# Stepwise changes to a minibinder against an SRA-YDG protein

The target was an SRA-YDG protein from Atheliaceae.

Target sequence: MAERFRRSFGEDPGLYPFLPDENQDSPFGNRGFDVGKTWPSRQAMCNDKVHSSTFAGISKAGNRLGANAVVLSGKYEDDVDEGDVVWYTGTGGRGTDDWGAASVPQTEDQTFDHPDNAALKTSCEKHYPIRLFRAIPATSGSGVQYRFDGMYGVTKASSEQGKSGFLICQFKFVRQMDQAPLPPLPQ

Starting minibinder: MSENVKFIVATGLTEEELDKMSNKEIAALLKDSGLISFDPSDPKTDPEDVKRELRLGFAELKKLLAQ

The two are predicted to dock like this:
């Protein structure tokens, strides 16, 4: 299984069929939830153990186990969301005093030394899939809810120049095949 | 009990205080508490999302106390 899966994974893990993880206690896989399920909050996602952080974009699977989930909110200038293909920007690159400033540009390079970026890089290298969640409008009120949009492979991790001129940790996600259809993108 | 409820109880934060706090004050409280994983350098961490999650924590706490 592992050797055959690795050989089929190649350079583009999104071309592999998604094989559901039968062990729902595993930190990887869909954990028994269907594509299209929504959570009203990050706290609800944490309660269901589909993401490990109430605030961060990247969910680490555990000590040195890579990343197992990401939340895509469309709030970072270098993110590109084409649905089945996502270019995801890592964590860091601004001063700690800048939190909450509107439209905060980077003020320094991101590095793969940051634990969240290192975790996604590990998932790229080890071919660990991630659960991808998108922030979408809440069904009632004016808030946000989070939708599971399926399993993606992390097919590339690289240091690239971002729009602000600083280096970003850039990750390419490609949606794995043989899943329920991708729900409509937000907007 | 969720991580946000634990934070609220341990710090004594009130909804009225949260409504009056600046983003800088909220970040300082979150960072200094060490009770919630919080990275102010993370561009994905939006103050309005953080405030919304904390307000949901207050609602959860009220529900727990009513039991």
């Amino acid at each position: 299984m592992a050797e055959r899966f690795r050989r089929s994974f190649g350079e583009d893990p999104g071309l592999y069929p998604f094989l559901p993880d039968e062990n729902q206690d595993s930190p990887f896989g869909n954990r028994g939830f269907d594509v299209g399920k929504t959570w009203p909050s990050r706290q609800a996602m944490c309660n269901d153990k589909v993401h490990s952080s109430t605030f961060a974009g990247i969910s680490k699977a555990g000590n040195r186990l890579g990343a197992n989930a990401v939340v895509l909110s469309g709030k970072y200038e270098d993110d590109v969301d084409e649905g089945d293909v996502v270019w995801y920007t890592g964590t860091g690159g601004r001063g700690t005093d800048d939190w909450g400033a509107a439209s905060v540009p980077q003020t320094e390079d991101q590095t793969f030394d940051h634990p969240d970026n290192a975790a996604l890089k590990t998932s790229c290298e080890k071919h660990y899939p991630i659960r991808l969640f998108r922030a979408i409008p809440a069904t009632s009120g004016s808030g946000v809810q989070y939708r599971f949009d399926g399993m993606y492979g992390v097919t590339k991790a690289s240091s690239e120049q971002g729009k602000s001129g600083f280096l970003i940790c850039q990750f390419k996600f490609v949606r794995q095949m043989d899943q329920a259809p991708l729900p409509p993108l937000p907007q | 009990m969720s991580e946000n409820v634990k934070f609220i109880v341990a710090t004594g934060l009130t909804e009225e205080e949260l409504d009056k706090m600046s983003n800088k004050e909220i970040a300082a409280l979150l960072k200094d508490s060490g009770l919630i994983s919080f990275d102010p350098s993370d561009p994905k961490t939006d103050p309005e999302d953080v405030k919304r999650e904390l307000r949901l924590g207050f609602a959860e706490l009220k529900k727990l106390l009513a039991q």

All structures were computed, and effects on binding were inferred from their interface scores rather than measured.

## Step 1. Asp49Leu and Glu53Lys

In the starting design, which served as the first reference, Asp49 formed a salt bridge with target Lys75. Glu53 lay against target Ser41, Arg42 and Phe55 and hydrogen-bonded to the backbone of Arg42 and Gln43. The pair of changes was predicted to impair binding severely, and no reliable complex emerged. Losing both carboxylates near basic target residues was a plausible cause, although their contributions could not be separated.

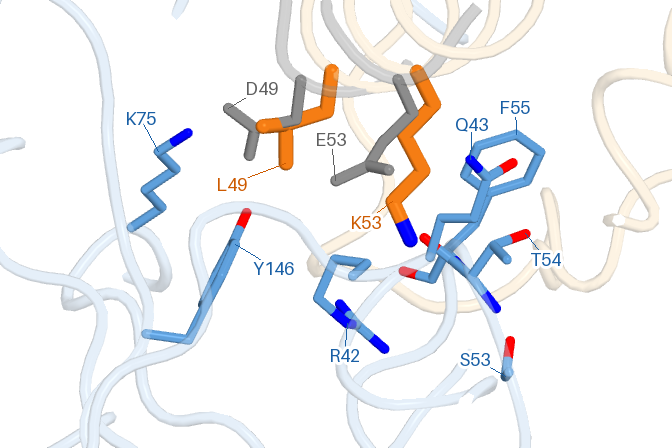
Asp49Leu and Glu53Lys, laid onto the reference pose near target Arg42, Gln43 and Lys75, with old side chains gray, new ones orange and target residues blue. Dashes in these pictures mark polar contacts in a single prediction; some don't hold up in repeat predictions, and the text doesn't count them.

## Step 2. Asn23Glu

Binder Asn23, in helix 3, rested on target Trp99 and Gly100. With glutamate there, predicted binding was reduced, and the binder's placement became uncertain. A negative charge may suit this site poorly, since the target loop also carries Asp97 and Asp98.

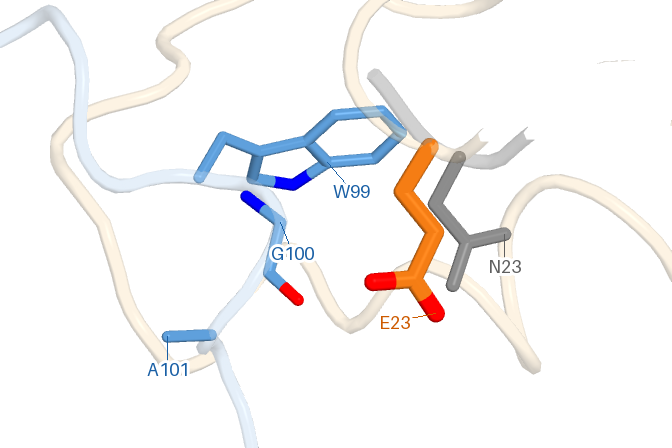
Asn23Glu beside target Trp99, Gly100 and Ala101.

## Step 3. Pro43Arg

Pro43, in the binder's interface loop, touched target Tyr76 and Thr91. Arginine left predicted binding essentially unchanged and was not retained. It kept the Tyr76 contact and added a backbone hydrogen bond to that residue, perhaps offsetting the loss of Thr91.

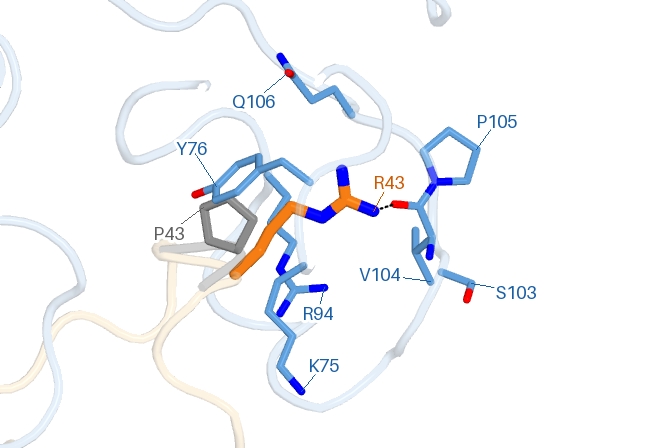
Pro43Arg with target Lys75, Tyr76, Arg94, Val104 and Pro105.

## Step 4. Ile36Leu and Val50Ile

Binder Ile36 contacted target Phe55, and Val50, in helix 4, contacted both Phe55 and Trp99. The variant was inferior by the score and could not be placed reliably. Both changes preserved hydrophobicity, suggesting that side-chain shape mattered at one or both positions.

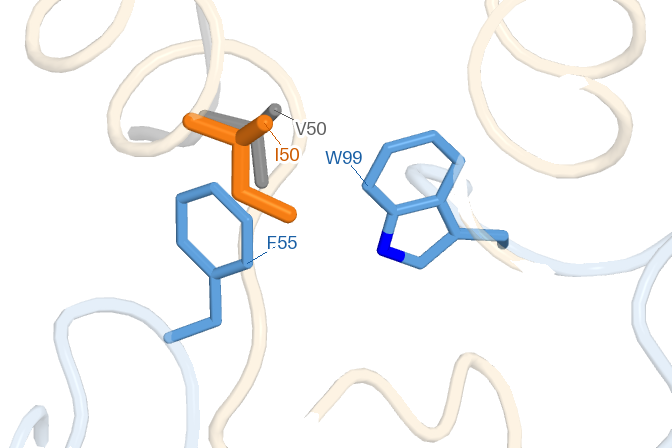
Val50Ile next to target Phe55 and Trp99.

## Step 5. Ser2Ala and Gly57Val

Binder Ser2 lay against target Gln43, whereas binder Gly57, in helix 4, had no persistent target contact. Predicted binding stayed about the same, and the reference was kept. Ala2 only grazed target Gln43 and Asn47, Val57 found no steady partner, and binder Lys44 gained contact with target Thr89. Both changed positions appeared peripheral.

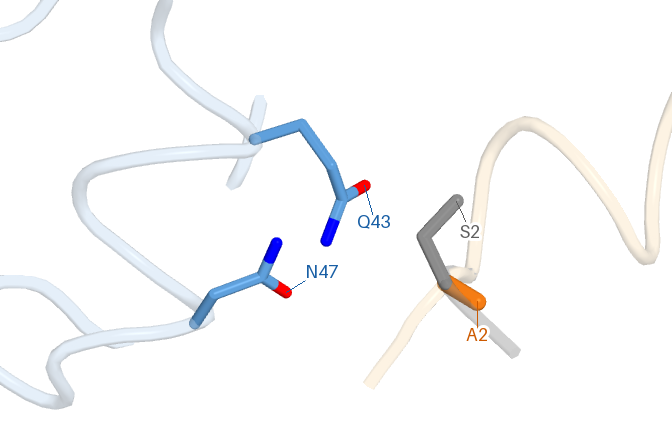
Ser2Ala near target Gln43 and Asn47.

## Step 6. Val50Ile and Glu60Asp

The change at binder Val50, which touched target Phe55 and Trp99, was now paired with one at Glu60, which made no lasting target contact. This variant was predicted to bind far worse and had no well-defined position on the target. Isoleucine's extra carbon may have crowded the aromatic rings, consistent with step 4, but Val50Ile was never tested alone.

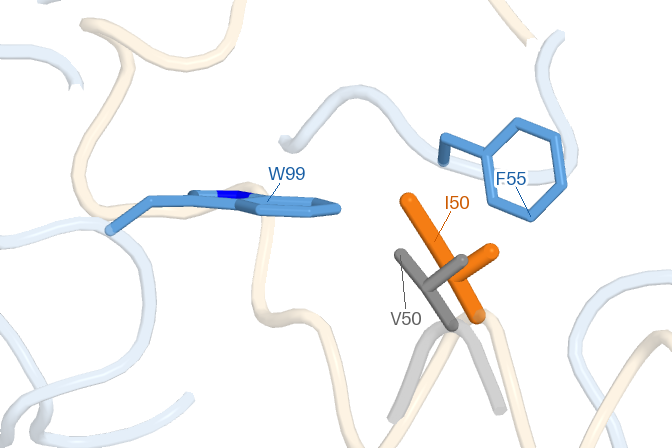
Val50Ile with target Phe55 and Trp99.

## Step 7. Ile26Val and Glu60Ile

Binder Ile26, in helix 3, leaned on target Trp99, while Glu60 had no steady partner on the target. The variant scored on a par with the reference and was set aside. Val26 still reached Trp99, and Ile60 met target Gln43, which Ser2 no longer touched. Other additions, including a salt bridge from binder Lys24 to target Asp97, brought no net predicted benefit.

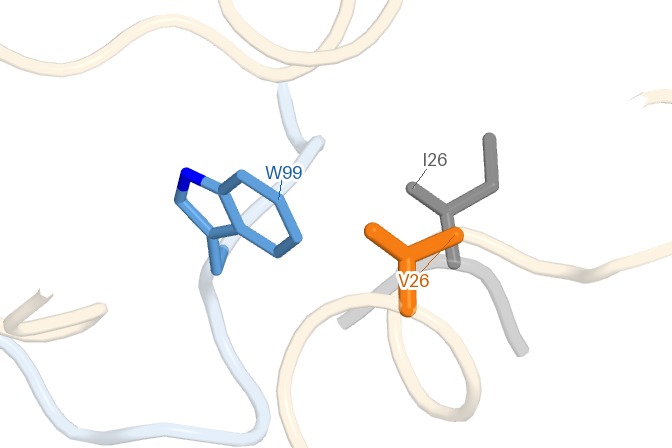
Ile26Val beside target Trp99.

## Step 8. Ala27Leu

Binder Ala27, one helical turn from Asn23, also contacted target Trp99. Leucine was predicted to impair binding, and the modelled complex was unreliable. The larger side chain probably did not fit where helix 3 approached the indole ring.

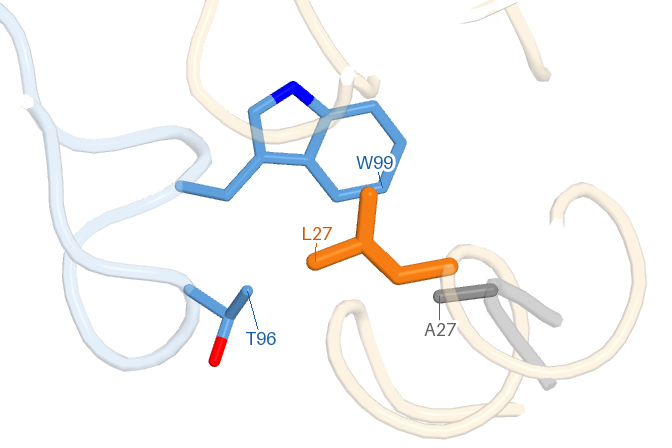
Ala27Leu near target Thr96 and Trp99.

## Step 9. Lys44His

Lys44, in the binder loop, lay against target Tyr76 and Tyr88 and formed a salt bridge with Asp79. Histidine improved predicted binding, and this variant became the reference.

His44 kept the Tyr88 contact and hydrogen-bonded to target Asp79 and the Thr89 backbone. Binder Ser41 and Asp42 also gained hydrogen bonds, to the backbone of target Gly92 and Gly57, respectively. A compact ring able to donate and accept hydrogen bonds may have seated the loop better than flexible lysine.

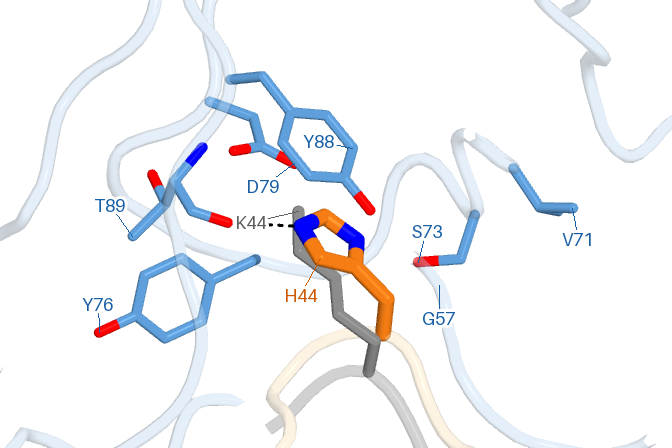
Lys44His among target Tyr76, Asp79, Tyr88 and Thr89.

## Step 10. Ser41Asp

Binder Ser41 now touched target Gly92, and their backbones shared a hydrogen bond. The aspartate variant was inferior by the score. Asp41 contacted target Gly92, Arg94 and Gly95 and hydrogen-bonded to the Gly95 backbone, but the bond to Gly92 disappeared. Adding a carboxylate between binder Asp39 and Asp42 may have cost more than these contacts repaid.

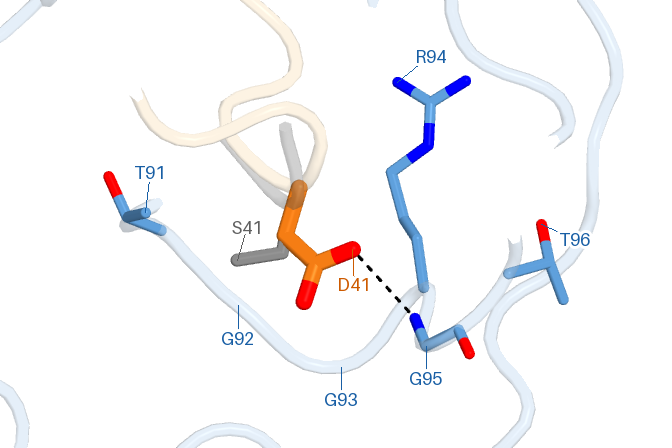
Ser41Asp alongside target Gly92, Arg94 and Gly95.

## Step 11. Pro43Arg with His44 present

The change from step 3 was repeated in the current reference, where binder Pro43 touched target Tyr76 and Gly90. The variant was predicted to bind better and replaced the reference.

Arg43 lay along target Lys75, Tyr76 and Arg94, despite sharing the charge of nearby Arg94. It made a backbone hydrogen bond to Tyr76 and also bonded to the backbone of Val104 and Pro105. Binder Asp42 gained a hydrogen bond to Tyr76, while Ser41 lost Gly92. The bonds to Val104 and Pro105 were absent in step 3, suggesting that His44 positioned the loop so that arginine could reach them.

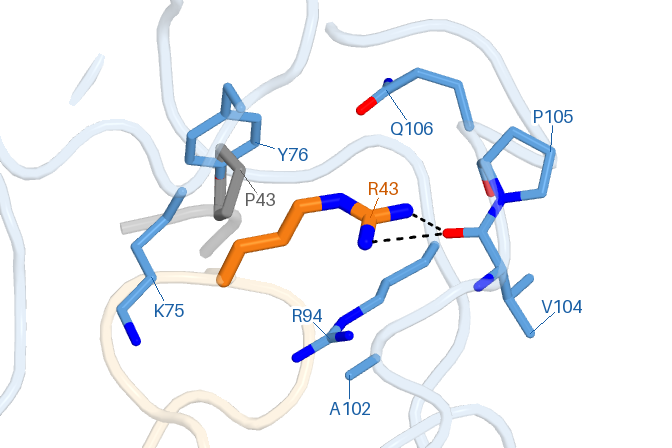
Pro43Arg with target Tyr76, Arg94, Val104 and Pro105.

## Step 12. Glu53Gln

Binder Glu53, in helix 4, contacted target Ser41, Arg42, Thr54 and Phe55 and hydrogen-bonded to the backbone of Arg42 and Gln43. Predicted binding fell sharply with glutamine, and no dependable complex was obtained. Because the two side chains are similar in size, the result pointed to the carboxylate, which is well suited to accepting backbone NH hydrogen bonds at the start of a target helix.

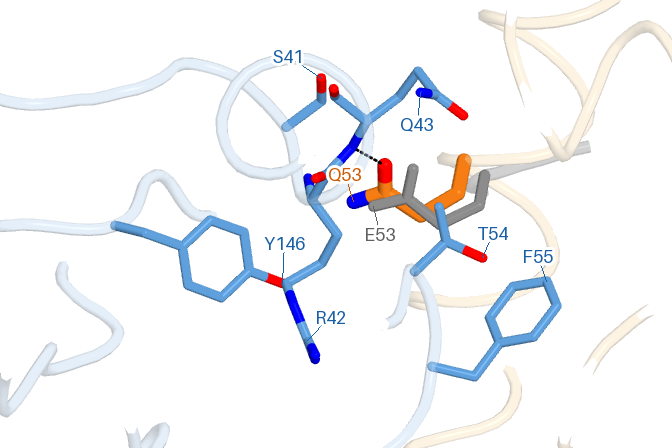
Glu53Gln near target Ser41, Arg42, Gln43 and Phe55.

## Step 13. Asn4Met and Ala27Gly

Binder Asn4, in helix 1, only brushed target Gln43 and Thr54, and Ala27 rested on target Trp99. Together the changes were predicted to improve binding, and both entered the reference.

Met4 lay across target Gln43, Thr54 and Phe55 and made a backbone hydrogen bond to Gln43. Gly27 scarcely reached Trp99, while binder Asn23 gained contact with target Gly100. Methionine may have added nonpolar packing, and glycine may have let helix 3 settle closer, but neither was tested alone.

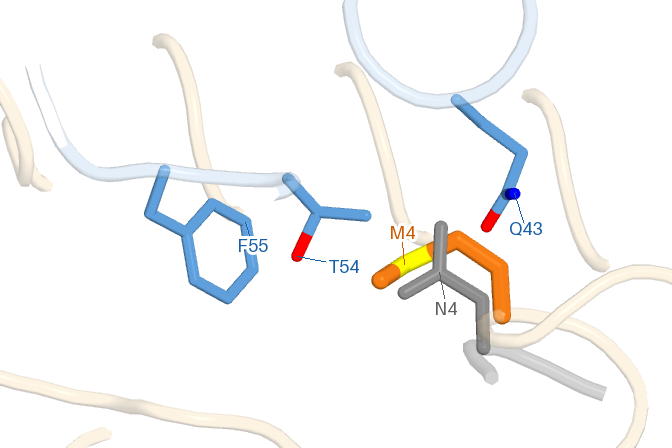
Asn4Met beside target Gln43, Thr54 and Phe55.

## Step 14. Leu30Ala

Binder Leu30, in helix 3, made only marginal contact with target Phe55. The alanine variant was far inferior by the score. Ala30 had no steady target contact, and binder Asn23 lost target Gly100. These small losses hardly explained the effect; leucine may have supported the binder's own fold.

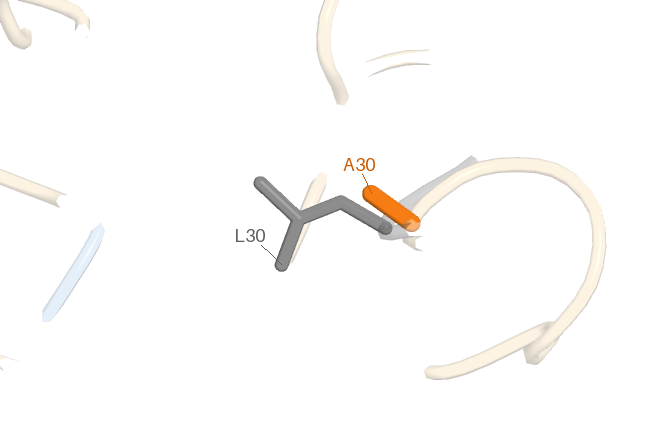
Leu30Ala, with the old binder laid onto the new pose and no target residue close enough to be drawn.

## Step 15. Gly27Phe and Glu53Tyr

Binder Gly27 was barely within reach of target Trp99, while Glu53 touched target Ser41, Arg42 and Phe55 and bonded to the Arg42 and Gln43 backbone. Predicted binding was greatly reduced, with no reliable placement of the binder. Either change could have contributed, since both bulk at position 27 and loss of the carboxylate at 53 had been unfavorable alone.

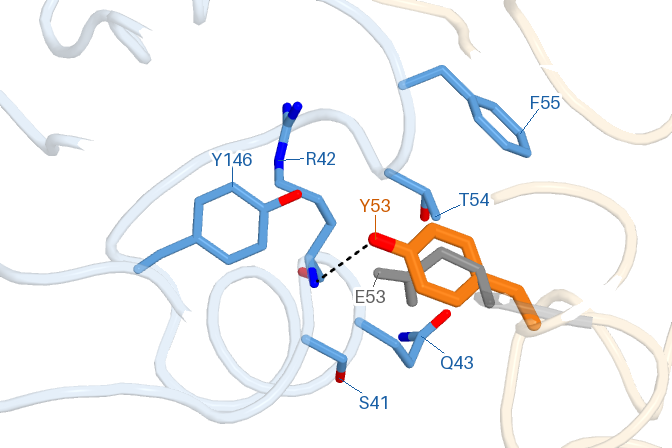
Glu53Tyr near target Arg42, Gln43 and Phe55.

## Step 16. Asp42Trp

Asp42, in the binder loop, hydrogen-bonded to target Tyr76 and the Gly57 backbone, touched Thr91 and sat near the similarly charged Asp116. Tryptophan was predicted to bind worse. Trp42 contacted target Phe55, Ala56 and Thr91, hydrogen-bonded to Asp116 and made a backbone hydrogen bond to Arg94. However, both original hydrogen bonds vanished, as did one from binder Asp39 to target His114, suggesting that the large ring disturbed a useful polar network.

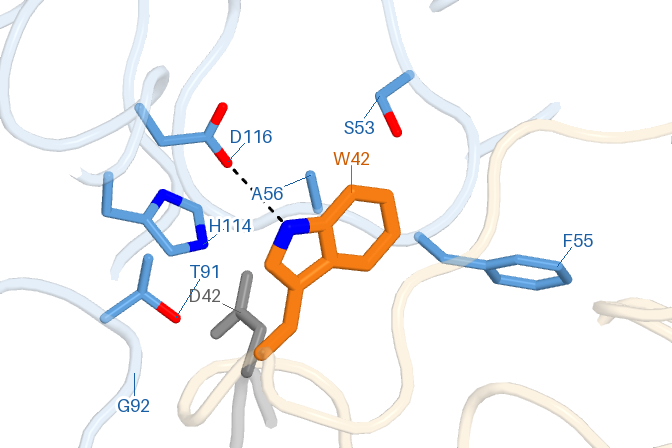
Asp42Trp among target Phe55, Ala56, Thr91, His114 and Asp116.

## Step 17. Arg52Val

Binder Arg52, in helix 4, had hydrogen-bonded to target Tyr146 in the starting design but now only skimmed Gly143 and Val144. Valine was predicted to impair binding greatly. It made no persistent target contact, a loss too small to explain the result. Its β-branched side chain may have destabilized the helix carrying Asp49, Val50 and Glu53.

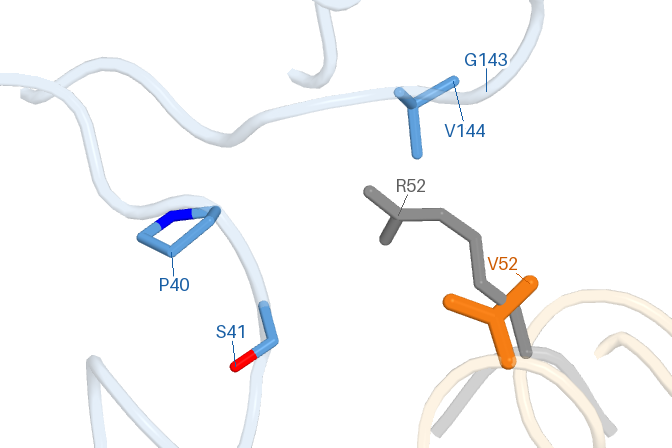
Arg52Val near target Pro40, Ser41, Gly143 and Val144.

## Final design and requirements of the target

The best design was the reference from step 13, carrying Asn4Met, Ala27Gly, Pro43Arg and Lys44His. It was predicted to bind far better than the starting design, and its interface was modelled with confidence.

Final minibinder: MSEMVKFIVATGLTEEELDKMSNKEIGALLKDSGLISFDPSDRHTDPEDVKRELRLGFAELKKLLAQ

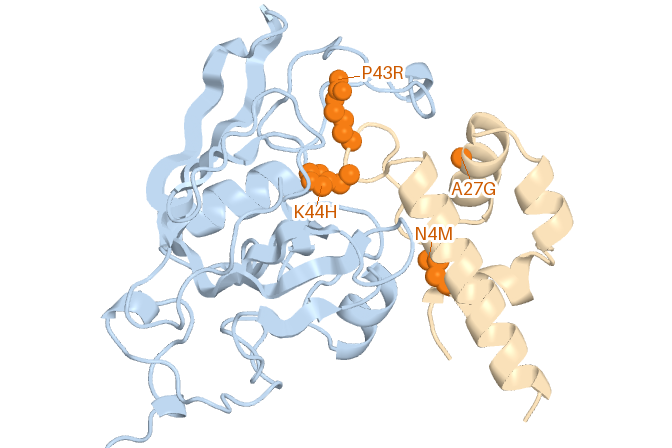
The final complex, with the target pale blue, the binder pale orange and side chains that differ from the start shown as orange spheres.

The predictions favored closely fitted packing around two target aromatics. Trp99 was contacted by binder Asn23, Ile26, Phe38, Pro40, Pro47 and Val50, and Phe55 by residues including Met4, Ile36 and Val50. Here the preferred side chains were neutral asparagine at 23, a small residue at 27 and, tentatively, valine at 50. Methionine at 4 was favorable in combination with glycine at 27.

The polar sites favored glutamate at binder position 53, against the target Arg42 and Gln43 backbone, with Asp46 and Asp49 paired to target Lys75. In the binder loop, the preferred arrangement was Asp42 bonded to target Gly57 and Tyr76, Arg43 reaching target Val104 and Pro105, and His44 beside target Tyr76 and Tyr88, where it finally hydrogen-bonded to Ser73. Arginine at 43 helped only once His44 was present.

The predictions argued against removing the carboxylate at binder position 53, adding one at 23 or 41, or introducing bulk at 27 or 42. They also favored keeping binder Leu30 and Arg52, although neither made much contact with the target.